# Mutating an antibody Fv against a MORN repeat-containing protein

The target is a MORN repeat-containing protein from Moraxella bovoculi, possibly just one domain of it.

Target sequence: MLAGAVHAKELPERFNELIRTDEGCYLNNSFPKPKETASWTGGCVDGWADGFGVMRWHSDGVLTETYVGEYKKGRINGVGQYTW

Starting Fv: VH: EVQLQQSGPELVQPGASVKISCKTSGYTITYLAIHWVKQSHGKSLEWIGGIKSGTDETSYKQSFKDKATLTVDKSSSTAYMELNSLTSEDSAVYYCATTNLYYWGQGTLVTVSA VL: DILLTQSPAILSVSPGERVSFSCRASQSIIIKLHWFQQRINGSPRLLIEYVSLQASGIPSRFSGSGSGTDFTLTINSVESEDIADYYCQQVSSDSSTFGSGTKLEIK

Computed backbone of the complex, before any changes:
């Protein structure tokens, strides 16, 4: 079930789709899917997803992935966990 | 609306294998993970493992690594679990479920007879 | 393995009463806990994700709380359709585990 822990490592910057969560925060989506939406339970700082929370992605209304952990300036940060 | 339809009940002999199917509809299986869960009579749920349908990446609970094999046929939108070397301890209802166990199949009863 | 202890094994309440289900983890799982309902002869149904996030289509009378090791599912006003077994699940480790369940009976 669980995909295991994911460390926010120094990754090369990539072209990502900018997504506004249902709550109105922005994030950089590294792996876009068709008709994708996101919901975020954490904070929103300067318009960006920030702090600890649960990010859930839906594609055409169907849940595809969840992340539990930190975001900073709309990107994953620190140690977190993807579930699928 | 995602729906999961499982194959029917199985009555099998000890030592045999069984292959249970889980057909998806209402959404492409490509973006789904399919998980399998065991429930023995009168007992709680046990996660067996999961497969990411788009990549065929698998993850198994340690105790099921030598018991279960998970596959997906994307062309038929069907996930499979094969259980080998069956014993009476494998008698249970087996469920398939989607990403993070959000949608569930109806269950497949497997009975291993003496 | 992370052990989830559910108590009590059976809850018996009258319609309209508030009921709470307890789930305790053998080590901290932060907020990585889910709740499921299973009616007799039915498949499990996800109620609550990550302690307090309602799954789609779940009635508002279901809520969850807690963190760390001590978690609670609450039904504000029990209805007859809520007769079921209830399970907690941890998703903190690579190998998820479920509690042994609590049966809800309606008087």
């Amino acid at each position: 079930m669980l995909a295991g822990a994911v460390h926010a490592k120094e990754l090369p910057e990539r072209f990502n789709e900018l997504i506004r969560t249902d709550e109105g925060c922005y994030l950089n989506n590294s792996f876009p899917k068709p008709k994708e939406t996101a919901s975020w339970t954490g904070g929103c700082v300067d318009g960006w997803a920030d702090g600890f929370g649960v990010m859930r992605w839906h594609s055409d209304g169907v849940l595809t992935e969840t992340y539990v952990g930190e975001y900073k300036k709309g990107r994953i940060n620190g140690v977190g966990q993807y579930t699928w | 609306e995602v729906q999961l339809q499982q194959s029917g009940p199985e009555l099998v002999q000890p030592g045999a294998s069984v292959k249970i199917s889980c057909k998806t509809s209402g959404y492409t299986i490509t973006y789904l993970a399919i998980h399998w869960v065991k429930q023995s009579h009168g007992k709680s749920l046990e996660w067996i493992g999961g497969i990411k349908s788009g990549t065929d990446e698998t993850s198994y609970k340690q105790s099921f690594k030598d018991k279960a094999t998970l596959t997906v046929d994307k062309s038929s939108s069907t996930a499979y679990m094969e259980l080998n070397s069956l014993t009476s301890e494998d008698s249970a209802v087996y469920y398939c479920a989607t990403t993070n166990l959000y949608y569930w199949g109806q269950g497949t009863l497997v009975t291993v007879s003496a | 393995d992370i052990l989830l202890t559910q108590s009590p094994a059976i809850l018996s309440v009258s319609p309209g009463e508030r009921v709470s289900f307890s789930c305790r983890a053998s080590q901290s799982i932060i907020i990585k806990l889910h709740w499921f309902q299973q009616r007799i002869n039915g498949s499990p149904r996800l109620l609550i994700e990550y302690v307090s996030l309602q799954a789609s289509g779940i009635p508002s009378r279901f809520s969850g709380s807690g963190s760390g090791t001590d978690f609670t599912l609450t039904i504000n006003s029990v209805e007859s359709e809520d007769i079921a077994d209830y399970y907690c699940q941890q998703v903190s480790s690579d190998s998820s585990t479920f509690g042994s369940g609590t049966k809800l009976e309606i008087k």

The site spans strands that include Phe52, Val54, Arg56, Ser59, Val62 to Thr66, Val68, Gln81 and Thr83, plus loop residues such as Leu2 and Trp84. Binder residues are marked HC (heavy chain) or LC (light chain); unmarked residues are the target's. Numbering is sequential along each chain. Nothing here was made or tested: all structures and outcomes are computed. Each variant is compared with the parent, the best design so far.

## HC Tyr31→Gln / LC Gln89→Lys / LC Val91→Phe

Problem: HC Tyr31 rests against Lys33 and Pro34. In CDR-L3, LC Val91 contacts Leu2 and Gln81, while LC Gln89 has no steady partner. How would these mutations change engagement?

Solution: Predicted engagement weakens greatly. No reliable pose emerges; lost ring packing or crowding may be responsible.

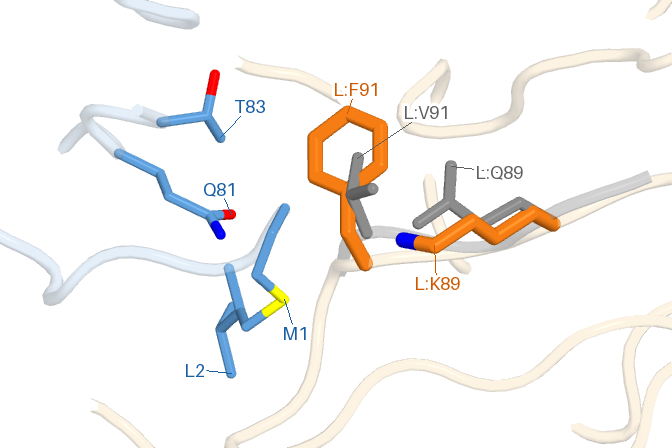
LC Val91→Phe / LC Gln89→Lys near Met1, Leu2, Gln81 and Thr83, with old side chains gray, new ones orange and target residues blue. In every panel, a dashed line is a polar contact in that particular model; some don't hold up in repeat predictions, and the text doesn't count them.

## HC Asn100→Thr / HC Leu101→Phe / LC Gln89→Met

Problem: In CDR-H3, HC Asn100 hydrogen-bonds to Thr66, Thr83 and the Trp84 backbone. The other two lack steady contacts. Is this expected to enhance or reduce affinity?

Solution: A large reduction is expected. The pose becomes uncertain, perhaps because threonine cannot reproduce the amide's bonds.

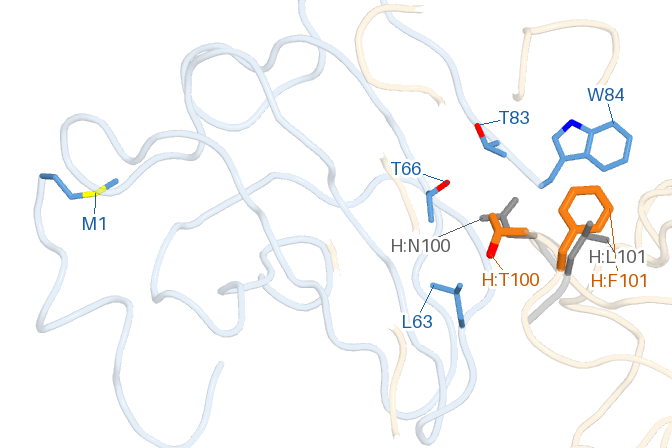
HC Asn100→Thr / HC Leu101→Phe near Leu63, Thr66, Thr83 and Trp84.

## HC Tyr102→Glu / LC Ile30→Phe

Problem: HC Tyr102 packs against Leu63, and LC Ile30 grazes Phe52. Can this pair be regarded as beneficial?

Solution: No, it is predicted to be detrimental. Without a dependable pose, contacts cannot explain why.

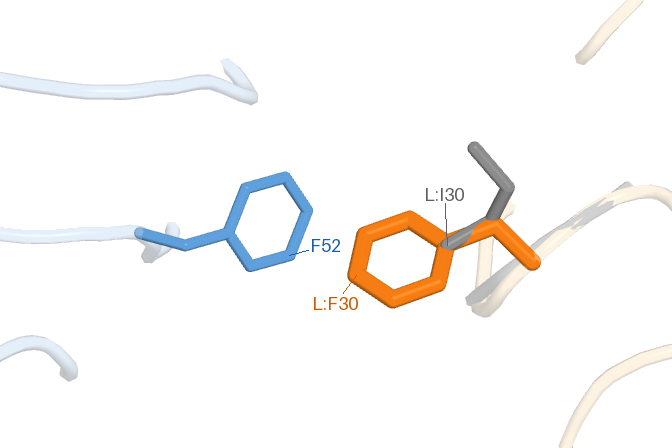
LC Ile30→Phe beside Phe52, overlaid on the parent's pose.

## HC Ser53→Ala / HC Gly54→Tyr / HC Tyr102→Glu

Problem: The two CDR-H2 residues have no steady contacts, and HC Tyr102 lies against Leu63. Is this variant affinity-enhancing, reducing or neutral?

Solution: Enhancing, by prediction, so it becomes the parent. HC Glu102 hydrogen-bonds to the Leu63 backbone, while the CDR-H2 pair still shows no steady contact. The bond may help, but glutamate also appeared in the previous variant, so context matters.

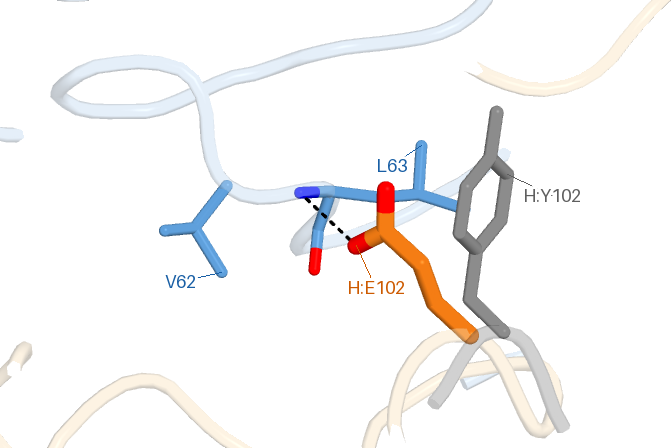
HC Tyr102→Glu beside Val62 and Leu63.

## HC Glu102→Gln / LC Leu53→Ile

Problem: HC Glu102 bonds to the Leu63 backbone; LC Leu53 covers Thr41, Val54 and Arg56. Is this variant a worse binder than the parent?

Solution: Yes, it is predicted to bind worse. Both replacements keep those contacts, though LC Tyr50 loses a hydrogen bond to Thr66. The cause is unclear.

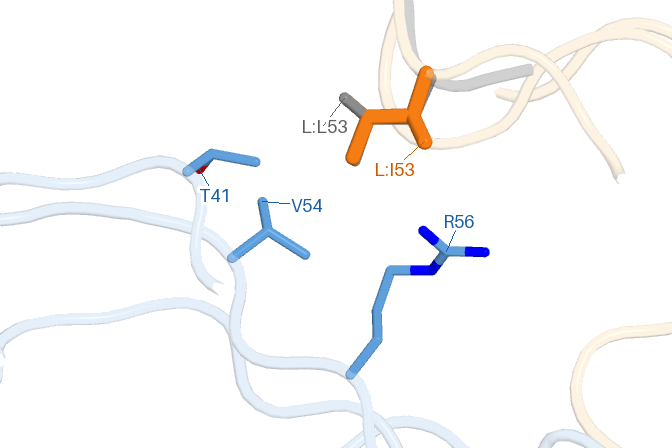
LC Leu53→Ile against Thr41, Val54 and Arg56.

## LC Tyr50→Arg / LC Leu53→Pro

Problem: In CDR-L2, LC Tyr50 covers Val54, Thr66 and Val68 and hydrogen-bonds to Thr66 and Thr83. LC Leu53 meets Thr41, Val54 and Arg56. Does this variant hold on more tightly?

Solution: Seemingly not; its modelled grip loosens greatly. No credible pose remains. Arginine probably suits the valines poorly, and proline may distort the loop.

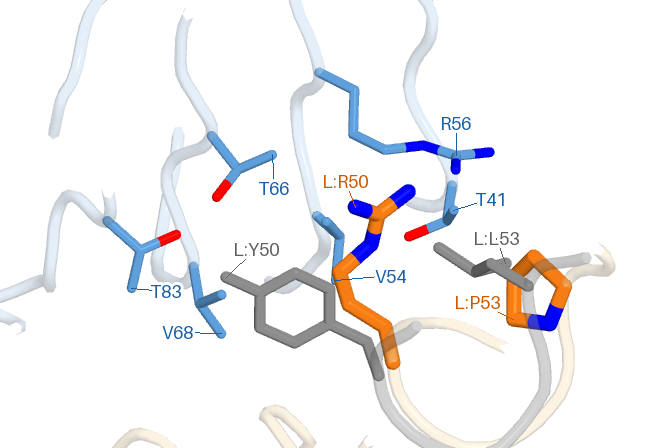
LC Tyr50→Arg / LC Leu53→Pro near Val54, Arg56, Thr66 and Val68, overlaid on the parent's pose.

## LC Lys32→Phe / LC Tyr50→Phe

Problem: LC Lys32 touches Val68 and hydrogen-bonds to Gln81. LC Tyr50 covers the valines and bonds to Thr66 and Thr83. How would two phenylalanines change engagement?

Solution: Predicted engagement strengthens, giving a new parent. LC Phe32 packs against Val68, Gln81 and Thr83, and LC Phe50 against Val54, Thr66, Val68 and Thr83. Those hydrogen bonds vanish, suggesting that nonpolar coverage matters more on this patch.

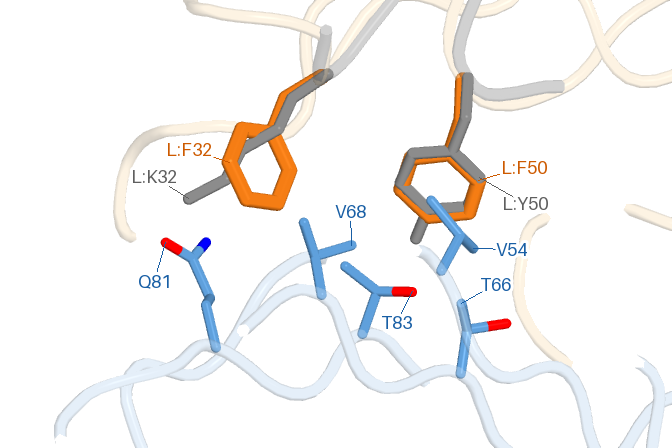
LC Tyr50→Phe / LC Lys32→Phe over Val54, Thr66, Val68, Gln81 and Thr83.

## HC Tyr27→Asn / HC Ala33→Leu / HC Leu101→Ile

Problem: In CDR-H1, HC Tyr27 bonds to Ser59 and lies along Asp60, Val62 and Thr64, while HC Ala33 meets Trp84. HC Leu101 has no steady partner. Should affinity rise or fall?

Solution: It is expected to fall sharply. The pose is unresolved; losing the ring or crowding Trp84 could explain it.

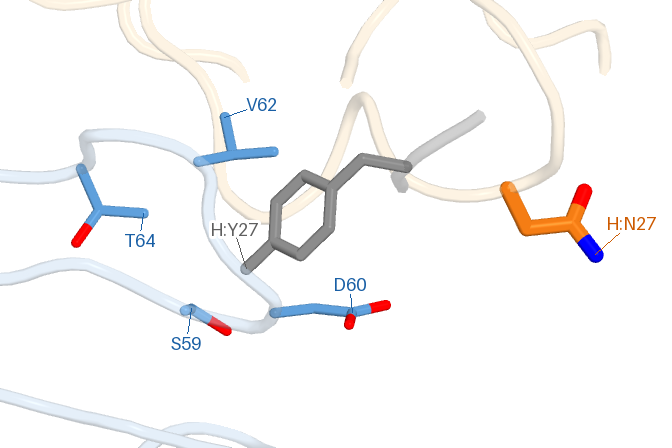
HC Tyr27→Asn near Ser59, Asp60, Val62 and Thr64, overlaid on the parent's pose.

## HC Tyr27→Ser / HC Lys52→Thr / HC Thr99→Ser

Problem: HC Tyr27 spans Ser59, Asp60, Val62 and Thr64. HC Lys52 and HC Thr99 flank Trp84, the latter also touching Leu63 and Thr64. Is shrinking all three beneficial?

Solution: No, it is predicted to be highly detrimental. HC Ser27 only brushes the target, and HC Thr52 still meets Trp84. HC Ser99 gains bonds to the Leu63 and Thr64 backbone but leaves Trp84. Lost packing probably outweighs those bonds.

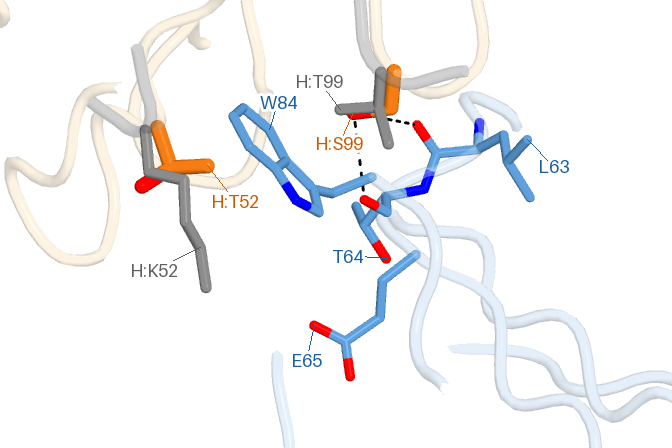
HC Thr99→Ser / HC Lys52→Thr near Leu63, Thr64, Glu65 and Trp84.

## HC Lys52→Ser / HC Tyr54→Gly / HC Ser59→Val

Problem: HC Lys52 and HC Ser59 border Trp84, and HC Tyr54 now touches Phe31. Categorise this variant's effect on affinity.

Solution: Reducing, by prediction. HC Val59 keeps its contact, but HC Ser52 hardly reaches Trp84, HC His35 stops packing against it, and HC Gly54 leaves Phe31. Thinner coverage of these rings is a plausible cause.

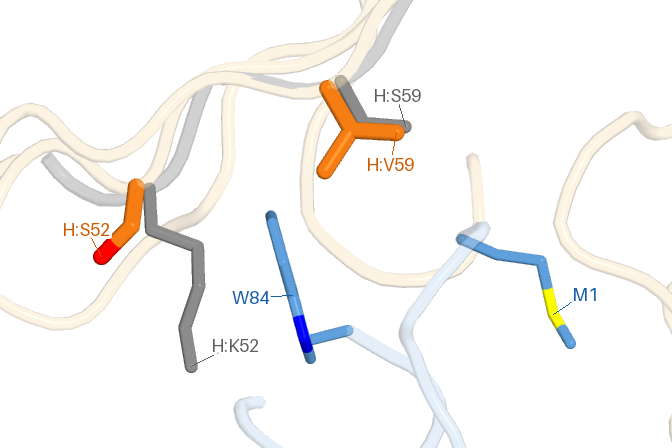
HC Ser59→Val / HC Lys52→Ser near Met1 and Trp84.

## HC Tyr103→Trp / LC Ser92→Val

Problem: HC Tyr103 skims Gly61 and Val62; LC Ser92 skims Ala3 and Gln81. Does this variant bind worse than the parent?

Solution: No, predicted binding is about the same, and the parent stays. HC Trp103 finds no steady partner and LC Val92 only grazes Gln81, so both positions seem peripheral.

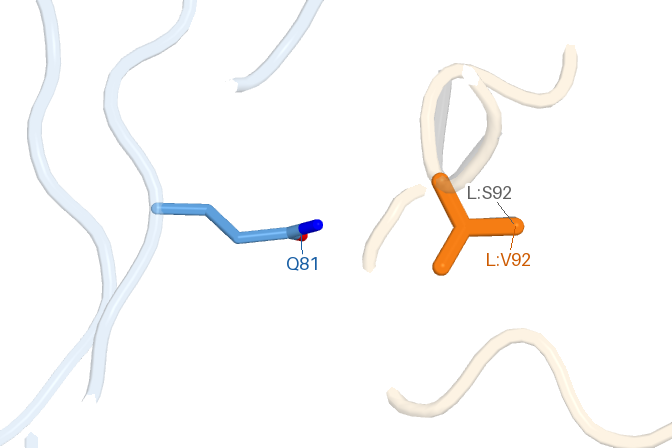
LC Ser92→Val beside Gln81.

## HC Tyr27→Phe / LC Phe32→Glu / LC Glu49→Leu

Problem: HC Tyr27 bonds to Ser59, LC Phe32 covers Val68, Gln81 and Thr83, and framework LC Glu49 forms a salt bridge with Arg56. Does the grip tighten?

Solution: Seemingly not; the modelled grip loosens. HC Phe27 retains its packing without the hydrogen bond, LC Glu32 makes only glancing contact, and the salt bridge disappears. Any of these losses could contribute.

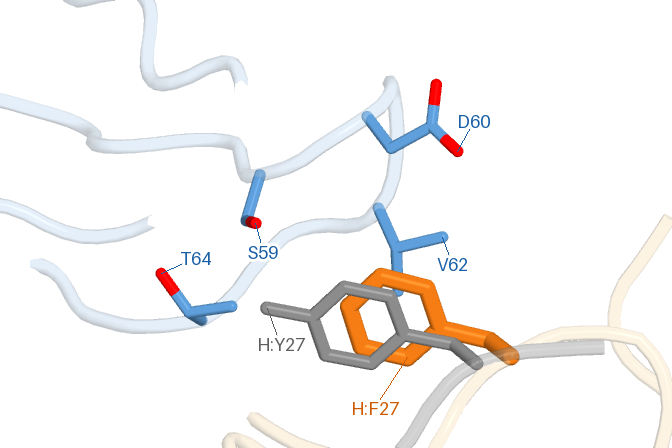
HC Tyr27→Phe along Ser59, Asp60, Val62 and Thr64.

## LC Leu53→Phe / LC Ser92→Glu

Problem: LC Leu53 sits against Thr41, Val54 and Arg56, while LC Ser92 lightly touches Ala3 and Gln81. How would engagement change?

Solution: It is predicted to weaken. LC Phe53 retains only Arg56, and LC Glu92 stays marginal. A flat ring may fit here less well than a branched side chain.

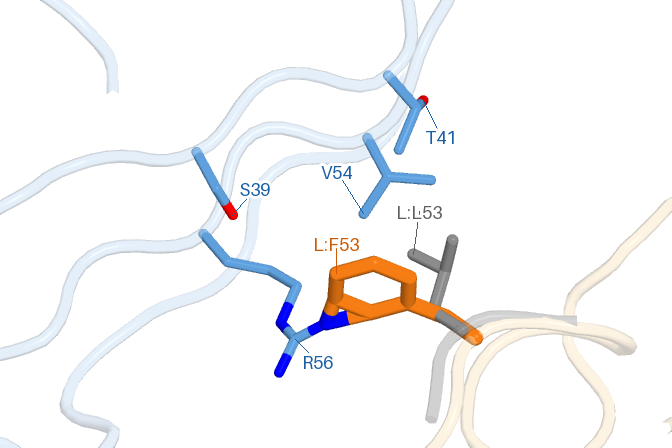
LC Leu53→Phe near Ser39, Thr41, Val54 and Arg56.

## HC Glu102→Gly / LC Phe32→Asn

Problem: HC Glu102 packs against Leu63 and bonds to its backbone; LC Phe32 covers Val68, Gln81 and Thr83. Is this expected to enhance or reduce affinity?

Solution: It is expected to reduce it. HC Gly102 loses Leu63, and LC Asn32 scarcely reaches Val68 and Gln81. Both are probably too small to fill their places.

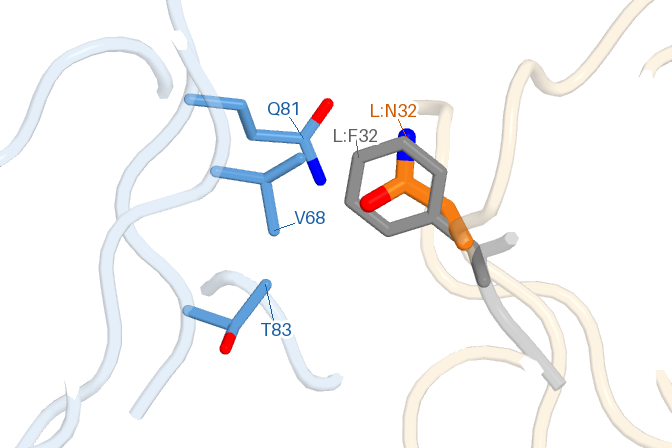
LC Phe32→Asn near Val68, Gln81 and Thr83.

## LC Ile30→Phe / LC Leu53→Ile / LC Gln54→Tyr

Problem: LC Ile30 has no steady contact, LC Leu53 meets Thr41, Val54 and Arg56, and LC Gln54 brushes Arg56. Can this set be regarded as beneficial?

Solution: Yes, it is predicted to help and becomes the parent. LC Phe30 packs against Phe52, the other two keep similar contacts, and HC Asn100 adds a backbone-to-backbone bond with Trp84. The aromatic pairing may contribute, although LC Phe30 and LC Ile53 each appeared in a weaker variant earlier.

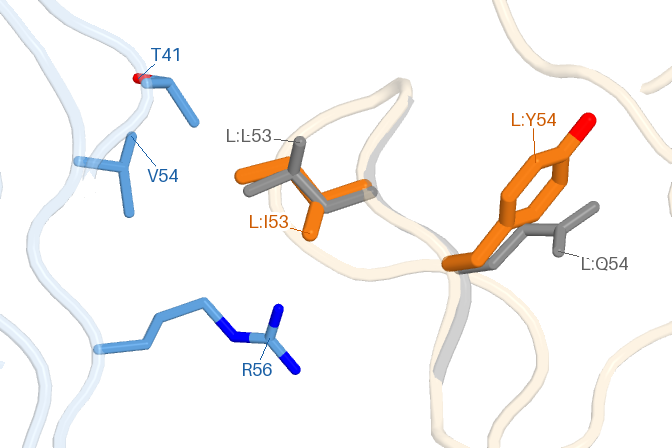
LC Leu53→Ile / LC Gln54→Tyr near Thr41, Val54 and Arg56.

## HC Lys52→Ile / HC Asn100→Val / LC Val91→Phe

Problem: HC Lys52 touches Trp84, HC Asn100 bonds to Thr66, Thr83 and Trp84, and LC Val91 grazes Leu2, Gln81 and Thr83. Categorise the effect on affinity.

Solution: Strongly reducing, by prediction. HC Ile52 adds Leu2, and LC Phe91 engages Ala3, Gln81 and Thr83. However, HC Val100 cannot form side-chain hydrogen bonds, and HC His35 and HC Ser59 stop packing against Trp84. Extra nonpolar contact apparently cannot compensate.

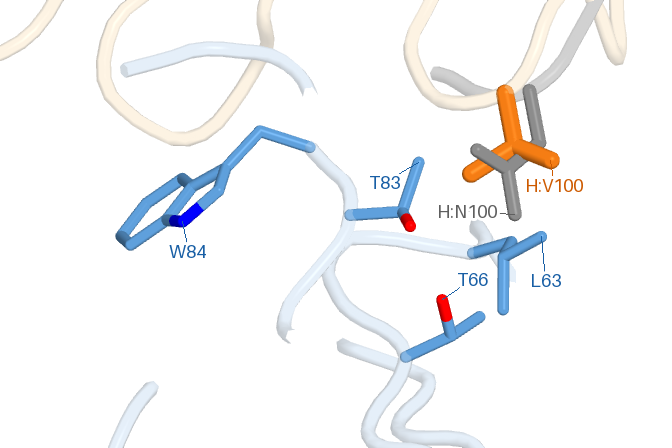
HC Asn100→Val near Leu63, Thr66, Thr83 and Trp84.

## HC Tyr27→Gly / HC Ser59→Asp / LC Ile53→Val

Problem: HC Tyr27 engages Ser59, Asp60 and Val62, HC Ser59 meets Trp84, and LC Ile53 covers Thr41, Val54 and Arg56. Is this variant a worse binder?

Solution: Yes, it is predicted to bind worse. HC Asp59 keeps Trp84, but HC Gly27 only skims Val62 and LC Val53 retains just Thr41. Neighbouring CDR-H1 residues gain contacts, evidently too little to replace the lost packing.

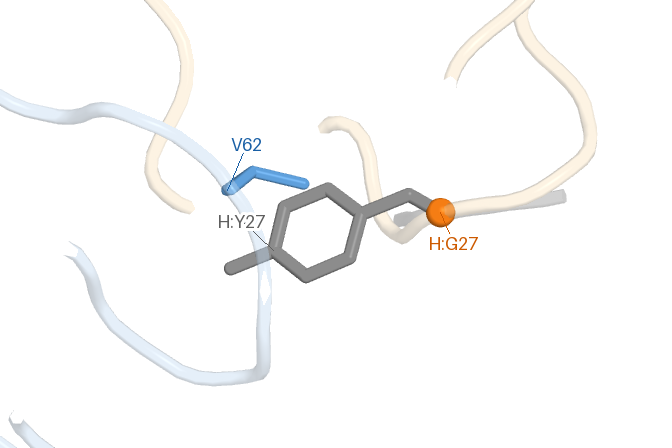
HC Tyr27→Gly beside Val62, with the parent overlaid on the variant's pose.

## What the target wants

The best design carries HC Ser53→Ala / HC Gly54→Tyr / HC Tyr102→Glu and LC Ile30→Phe / LC Lys32→Phe / LC Tyr50→Phe / LC Leu53→Ile / LC Gln54→Tyr. It is predicted to bind far better than the starting Fv, with moderate confidence in its interface.

Final Fv: VH: EVQLQQSGPELVQPGASVKISCKTSGYTITYLAIHWVKQSHGKSLEWIGGIKAYTDETSYKQSFKDKATLTVDKSSSTAYMELNSLTSEDSAVYYCATTNLEYWGQGTLVTVSA VL: DILLTQSPAILSVSPGERVSFSCRASQSIFIFLHWFQQRINGSPRLLIEFVSIYASGIPSRFSGSGSGTDFTLTINSVESEDIADYYCQQVSSDSSTFGSGTKLEIK

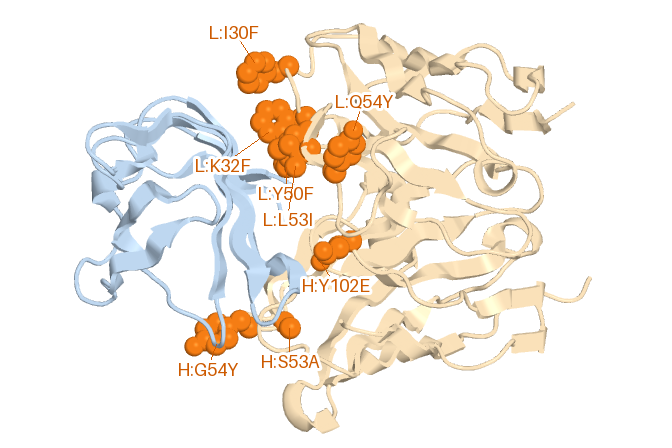
The whole final complex, with the target pale blue, the binder pale orange and mutated side chains as orange spheres.

Because mutations came in groups, individual preferences are inferences. On the light chain, the predictions favor phenylalanines at LC 30, 32 and 50 over Phe52, Val54, Val68 and Thr83. They also favor leucine or isoleucine at LC 53 and an acid at LC 49 facing Arg56.

On the heavy chain, they favor HC Tyr27 along Ser59 to Val62, HC Asn100 bonding to Thr66, Thr83 and Trp84, and HC Glu102 at the Leu63 backbone. Trp84 is best kept enclosed by HC Ala33, HC His35, HC Lys52, HC Ser59 and HC Thr99.

The predictions disfavor small residues at HC 27 and 52, replacing the HC 100 amide, polar or charged residues at LC 32, arginine at LC 50, and phenylalanine at LC 53 or 91.